# Reshaping a minibinder against an Ig-like domain

The surface covered by this binder was a largely hydrophobic stretch of β-strands and neighbouring loops on an Ig-like domain-containing protein from placental mammals (Eutheria). The 92-residue minibinder laid two helices across it and set a short strand of its own between two strands of the target.

The target sequence: NAGVTQTPKFHILETGQNTTLRCAQDMNHDSMYWYRQDLGHGLRLIRYSAGAGVTEKRDVPDGYRVSRSNTENFSLTLESATPSQTSVYFCASS

The starting binder: LSDLSQYSLEELRFMLRILRAMRLYFEGKLGPADEKFGPYKGPRIDGPIIRLPPHPEDEKDKNKTPKERAIDFLKALEREYEREIERKERAQ

The two are predicted to dock like this:
């Protein structure tokens, strides 16, 4: 466990594109999260996974899909993004 | 009402460094020191992507590229983080 290594890898995405954001962690954390940051709203949780293969099945926001394929990886797919999905997206684990 | 109040100073400072690095990257000003985020013991955070739709009703959109709009958006977010950090520092 050497801690978290961040490198900036930044993209600008246009409306109507399907895009998958990927998050990887090697800290063996069970929980992983995707957040968005918007002016005047702070960080807002979009999706959550409590462990490998575990994702919410109901009551999730439209336009986002997730995959928790293993402990290390939690991905967020933005489907046919709309203006309301304009944001900065963050992944976290704990 | 800012959800930022629920985060620690350490978390806020880390997030601000990421947002600044993203802005500097788009401005073409990112240097080696700015690419380093230092040790951080909280949750791992990757924040890679801004999705910026065209604004169909605003002449301002006609005069700005997607990159320029992203830079403006990031600057606004940075100011929100800076304000919350300052508030917490005063409360200590």
């Amino acid at each position: 466990n050497a801690g978290v290594t961040q490198t900036p890898k930044f993209h600008i995405l246009e409306t109507g594109q399907n895009t998958t954001l990927r998050c990887a962690q090697d800290m063996n954390h069970d929980s992983m999260y995707w957040y968005r940051q918007d002016l005047g709203h702070g960080l807002r949780l979009i999706r959550y996974s409590a462990g490998a293969g575990v994702t919410e099945k109901r009551d999730v926001p439209d336009g986002y899909r997730v995959s928790r394929s293993n402990t290390e990886n939690f991905s967020l797919t933005l489907e046919s993004a709309t203006p309301s999905q304009t944001s900065v997206y963050f992944c976290a684990s704990s | 009402l800012s959800d930022l109040s629920q985060y620690s100073l350490e978390e806020l400072r880390f997030m601000l460094r990421i947002l600044r690095a993203m802005r500097l990257y788009f401005e073409g000003k990112l240097g080696p020191a700015d690419e380093k985020f230092g040790p951080y013991k909280g949750p791992r955070i990757d924040g890679p992507i801004i999705r910026l739709p065209p604004h169909p009703e605003d002449e301002k959109d006609k005069n700005k590229t997607p990159k320029e709009r992203a830079i403006d958006f990031l600057k606004a977010l940075e100011r929100e983080y800076e304000r919350e950090i300052e508030r917490k520092e005063r409360a200590q």

All the structures and binding effects here came from computation, not from measurement. Each variant was compared with the parent sequence, meaning the best design up to that point, and its changes were kept only if it did better. Every changed position belongs to the binder.

## 1. Position 49

We begin in the binder's strand, with I to T at position 49. The isoleucine lay against target H11 and L21, and its backbone hydrogen-bonded to Y89. Predicted affinity stayed about level. Threonine kept those contacts and added target L13, while the binder shifted and L52 paired with target T15. A smaller β-branched residue seemed acceptable here.

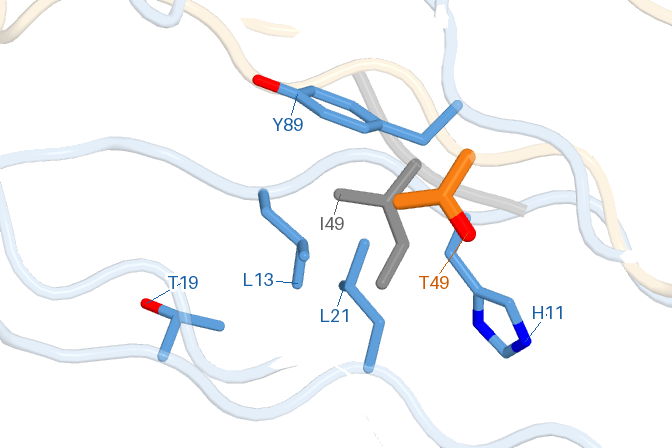
I to T at position 49 near target H11, L13, L21 and Y89, with the old side chain gray, the new one orange and target residues blue. These views use one predicted model apiece and draw its polar contacts as dashes; only those that persist from model to model count as bonds in the text.

## 2. Position 50

Next door came I to T at position 50, where isoleucine touched target V88 and paired its backbone with H11. The modelled interaction got weaker. The variant could not be placed reliably, but a hydroxyl group plausibly made a poor partner for the hydrophobic V88.

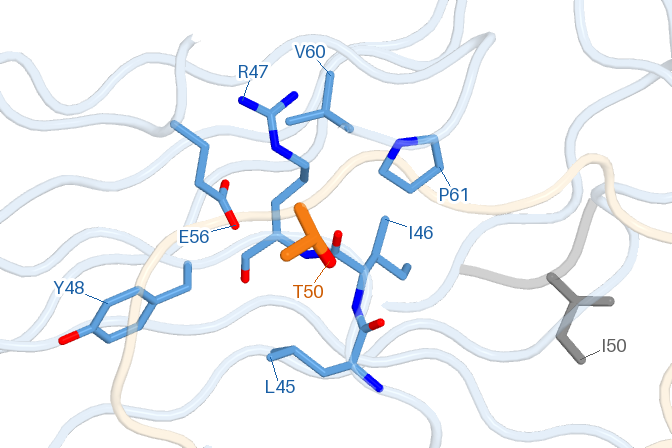
I to T at position 50, laid onto the parent's pose, with target L45, I46, R47 and Y48 among the residues drawn.

## 3. Positions 21 and 70

This variant combined A to E at position 21, in the first helix, with A to M at position 70, in the second. The former alanine grazed target F10, and the latter sat against I12. The pair underperformed in silico, with no dependable binding geometry. Either a charge near the aromatic ring or crowding at I12 could have been responsible.

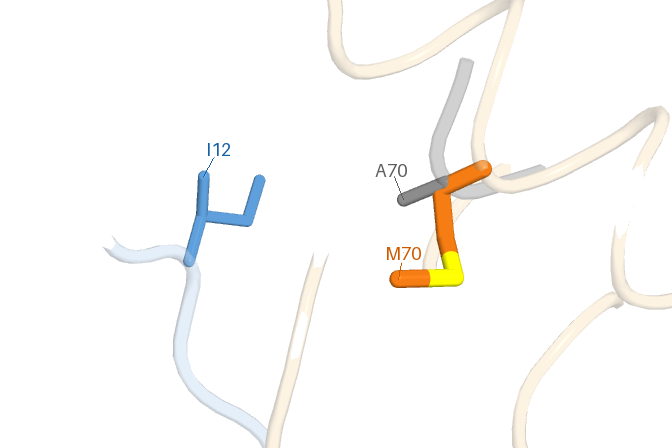
A to M at position 70, beside target I12.

## 4. Position 70

A to L at position 70 replaced the alanine facing target I12 and nothing else. Predicted affinity fell, and the binder's placement became uncertain. Taken with the methionine variant, this suggested a tight spot with little room for a larger side chain, even a hydrophobic one.

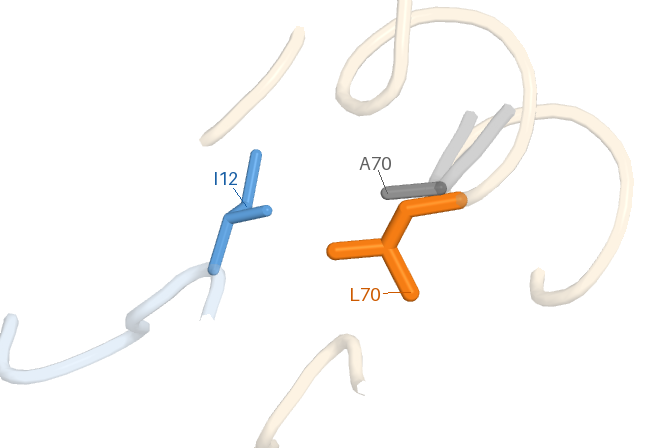
A to L at position 70, next to target I12.

## 5. Positions 7 and 77

Y to L at position 7 came with L to D at position 77. The tyrosine, in a loop, touched target L43, while the leucine, in the second helix, covered Q37, D38, L39 and V88. A weaker modelled interaction followed, without a trustworthy structure. Burying aspartate beside hydrophobic residues and the acidic D38 looked costly, although the tyrosine's loss may also have mattered.

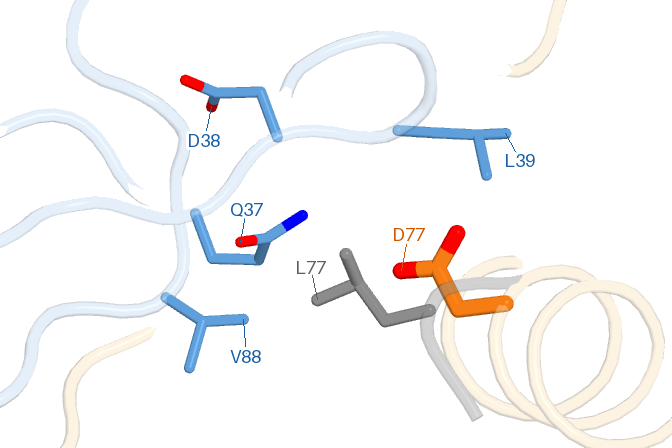
L to D at position 77, with target Q37, D38, L39 and V88.

## 6. Positions 35 and 48

Two loop changes came together, E to F at position 35 and P to V at position 48. The glutamate had no lasting target contact, and the proline only brushed target K9, F10 and Y89. In silico, the variant matched the parent sequence. Phenylalanine reached target P8 and F10, valine met L21, and the binder's strand gained backbone bonds to H11 and L13. Why these additions brought no advantage was unclear.

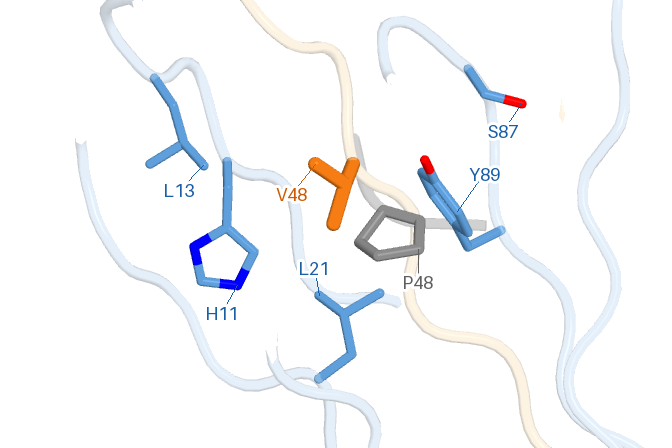
P to V at position 48, with the old binder laid onto the new pose, near target H11, L13, L21, S87 and Y89.

## 7. Positions 25 and 44

Here we had Y to L at position 25 and R to M at position 44. The helix tyrosine rested on target F10. The loop arginine lay along target V4 and M27, its backbone bonded to S93. Predicted affinity dropped, and no convincing arrangement emerged. Lost aromatic contact with F10 was one possible cause, but the two changes could not be separated.

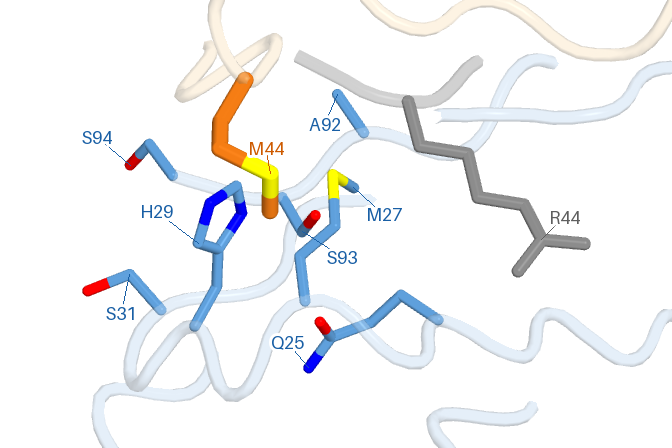
R to M at position 44, laid onto the parent's pose, with nearby target residues including M27, H29 and S93.

## 8. Position 22

M to F at position 22 altered a first-helix residue that touched both target F10 and V88. This variant probably underperformed in silico, and its position on the target was unresolved. If the loss was real, a rigid ring may have fitted that space less well than flexible methionine.

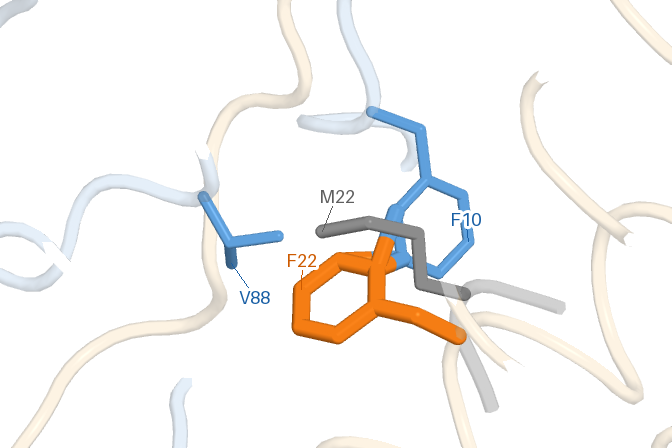
M to F at position 22, alongside target F10 and V88.

## 9. Positions 44 and 50

R to L at position 44 was paired with I to V at position 50. The arginine had contacted target V4, M27 and S93, and the isoleucine H11 and V88. There was little movement in predicted affinity. With no reliable model of the complex, that tie went unexplained and offered only weak evidence that either change was tolerated.

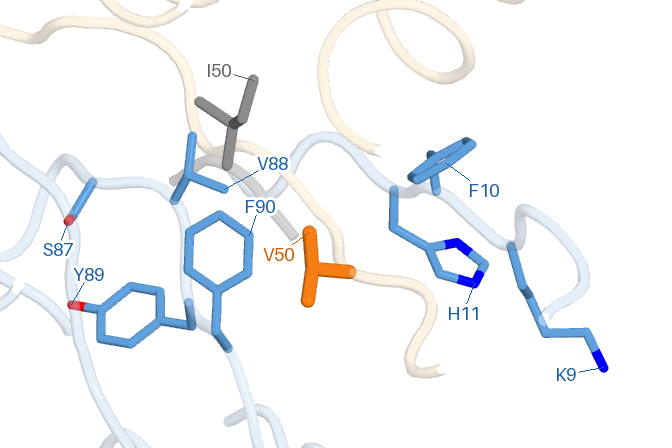
I to V at position 50, laid onto the parent's pose, near target F10, H11, V88 and Y89.

## 10. Positions 22 and 43

This variant carried M to Q at position 22 and P to F at position 43. The methionine bridged target F10 and V88, whereas the loop proline just skimmed A92 and S93. The modelled interaction weakened, and the docking was uncertain. A polar amide may have suited the hydrophobic patch poorly, or removing proline may have loosened the loop.

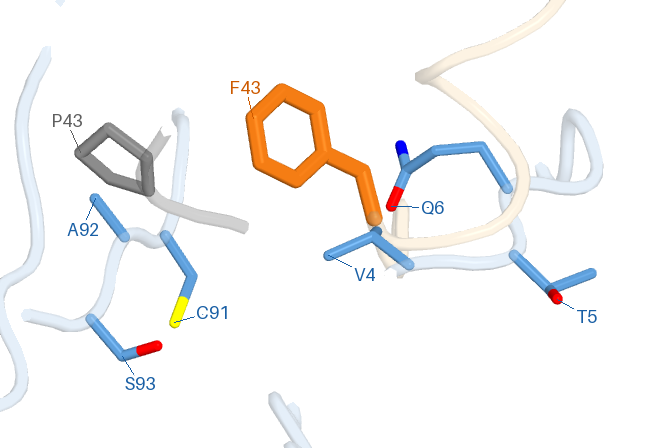
P to F at position 43, laid onto the parent's pose, near target V4, Q6, A92 and S93.

## 11. Position 80

In the second helix came E to Q at position 80. The glutamate leaned on target L39 and hydrogen-bonded to the backbone of G40. Predicted affinity rose sharply, and this variant became the parent sequence.

Glutamine still touched L39 but now bonded to the backbone of target D38, G40 and H41. Elsewhere, binder F26 gained target H11, and binder Y7 lost L43. The likely reason was that an amide can donate hydrogen bonds to backbone carbonyls, which a charged carboxylate cannot. Removing a negative charge near D38 may also have helped.

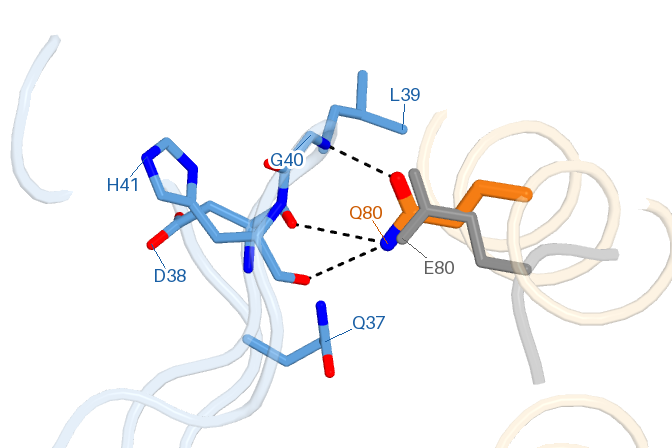
E to Q at position 80, with target Q37, D38, L39, G40 and H41.

## 12. Positions 26 and 67

With Q80 in place, the changes were F to Y at position 26 and K to R at position 67. The phenylalanine covered target F10, H11 and I12, and the lysine also touched I12. The variant underperformed badly in silico and found no well-defined position. Both changes were conservative, but an added hydroxyl or a broader charged tip may have been hard to accommodate around I12.

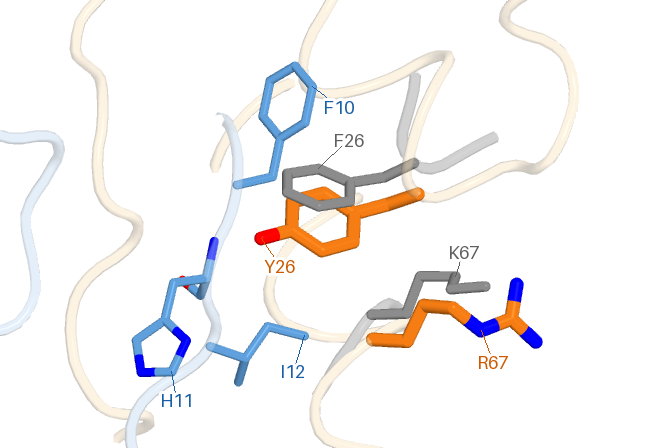
F to Y at position 26 and K to R at position 67, near target F10, H11 and I12.

## 13. Positions 2 and 81

S to E at position 2 accompanied Y to L at position 81. The serine made only glancing contact with target G40, while the helix tyrosine lay against Q37 and hydrogen-bonded to it. The modelled interaction became much weaker, leaving no credible structure to inspect. Leucine's side chain could not make that hydrogen bond, which may explain the loss, though the new charge near the target's loop remained a suspect.

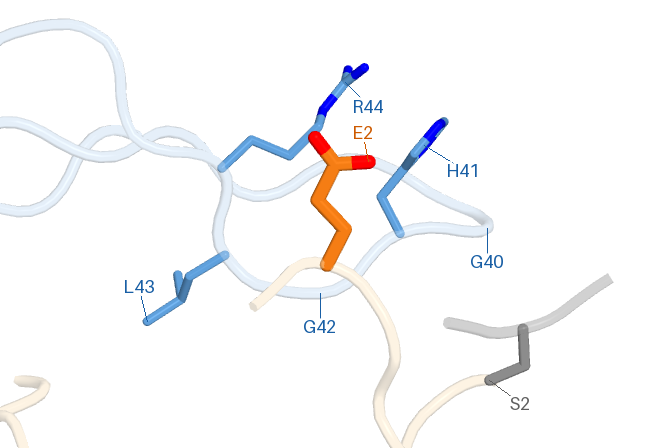
S to E at position 2, laid onto the parent's pose, beside target G40, H41, G42, L43 and R44.

## 14. Positions 48 and 49

At the entrance to the binder's strand came P to G at position 48 and I to V at position 49. In the parent sequence, proline touched target F10 and F90, and isoleucine met P8, H11, L13 and L21 while pairing with Y89. The modelled interaction got far stronger, and both changes joined Q80 in the new parent sequence.

Glycine formed backbone hydrogen bonds with target F10 and H11, and valine kept the isoleucine's contacts except H11. Nearby, binder D46 bonded to the backbone of target Q6, and binder I45 reached A92. Glycine offers flexibility and a backbone NH that proline lacks, so it may have extended the strand pairing, but valine's share of the gain was not isolated.

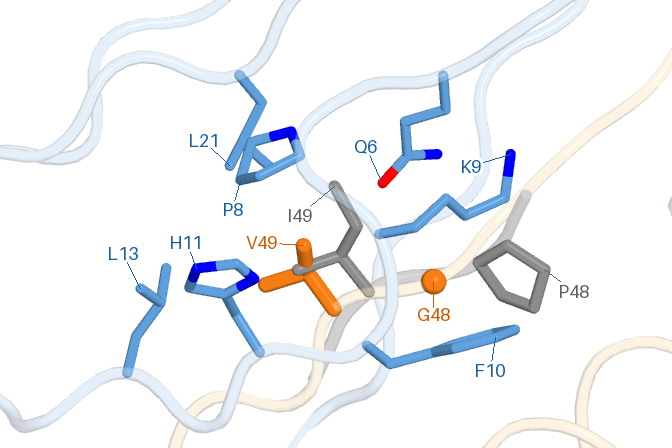
P to G at position 48 and I to V at position 49, with target Q6, P8, K9, F10, H11, L13 and L21.

## 15. Positions 30 and 50

L to E at position 30 was combined with I to V at position 50. The loop leucine touched target F10, and the isoleucine now contacted I12, T86 and V88 while pairing with H11 and L13. Predicted affinity declined. Glutamate made no persistent contact, and valine kept the backbone bonds but lost the side-chain packing. A new salt bridge from binder R69 to target E14 apparently did not compensate. Since valine had appeared in an earlier tie, it could not simply take the blame.

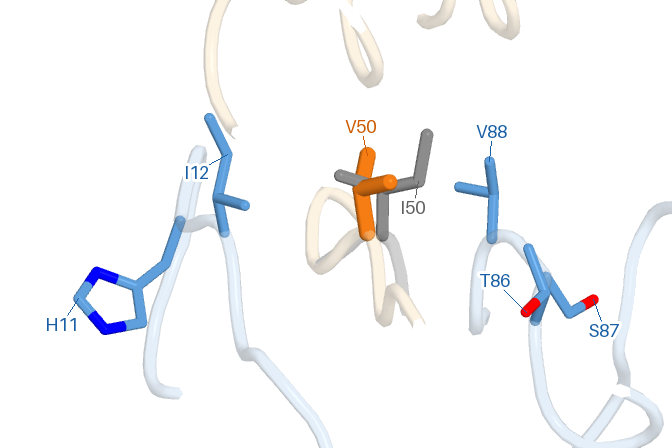
I to V at position 50, among target H11, I12, T86, S87 and V88.

## 16. Position 51

R to K at position 51 changed a strand residue that ran along target L13, T15, L78 and Y89. Arginine also hydrogen-bonded to T82 and the backbone of E79, and paired with S87. The variant underperformed the parent sequence in silico. Lysine retained L13 and S87 and bonded to Q85, but lost the rest, and binder L52 no longer paired with target T15. The site seemed to need arginine's reach and branched hydrogen-bonding tip, beyond positive charge alone.

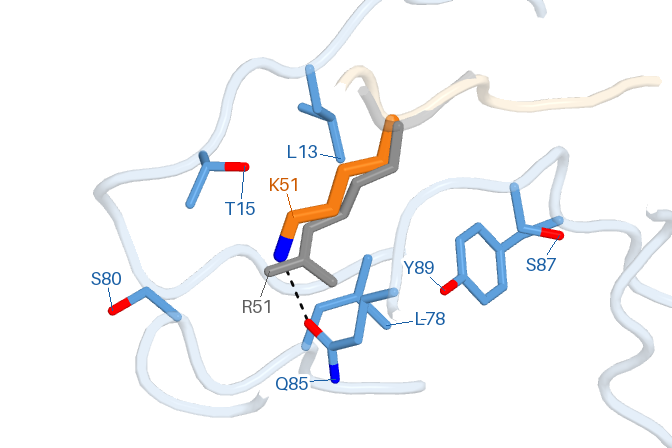
R to K at position 51, with target L13, T15, L78, Q85, S87 and Y89 among those drawn.

## 17. Position 48

G to L at position 48 replaced the glycine whose backbone bonded to target F10 and H11. Predicted affinity fell steeply. Leucine lost those bonds and only grazed target Q6, P8, K9, F10 and Y89, while binder I50 lost its pairing with L13. Leucine also has a backbone NH, so glycine's small size or conformational freedom was probably what allowed the close approach.

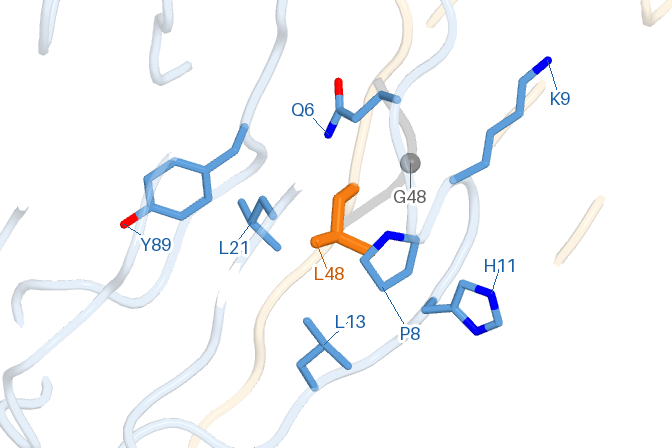
G to L at position 48, near target Q6, P8, K9, H11, L13, L21 and Y89.

## What the predictions favored

The best design was variant 14, carrying P to G at position 48, I to V at position 49 and E to Q at position 80. It far outperformed the starting binder in silico, and its interface was modelled with confidence.

Its sequence: LSDLSQYSLEELRFMLRILRAMRLYFEGKLGPADEKFGPYKGPRIDGGVIRLPPHPEDEKDKNKTPKERAIDFLKALERQYEREIERKERAQ

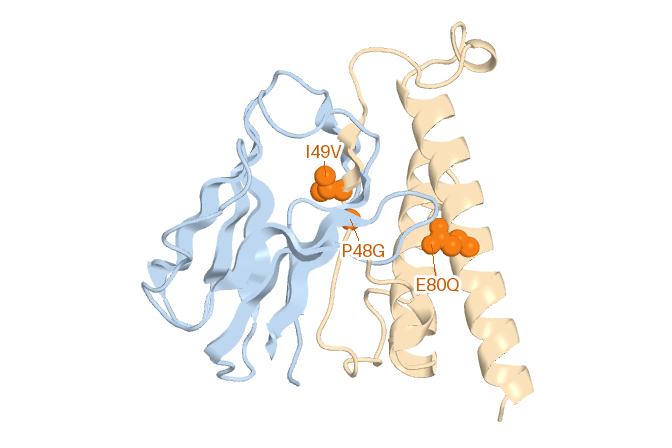
The whole final complex, with the target pale blue, the binder pale orange and side chains that differ from the start as orange spheres.

The predictions favored a binder whose positions 48 to 52 paired their backbone with target F10 to T15 on one side and S87 and Y89 on the other. That segment did best with glycine at 48, a β-branched residue at 49, isoleucine at 50 and arginine at 51.

Around it, binder M22, Y25, F26 and L30 covered target F10, with a small alanine at 70 facing I12. Binder F73 and L77 supplied hydrophobic contact to target L39 and V88. At the target's Q37 to H41 segment, the predictions favored a neutral amide at 80, accompanied by a hydrogen-bonding tyrosine at 81.

The clearest things to avoid were leucine at 48 or 70, threonine at 50, lysine at 51 and glutamate at 80. Paired changes also cautioned, less firmly, against new charges on the hydrophobic face and against disturbing F26 or Y81.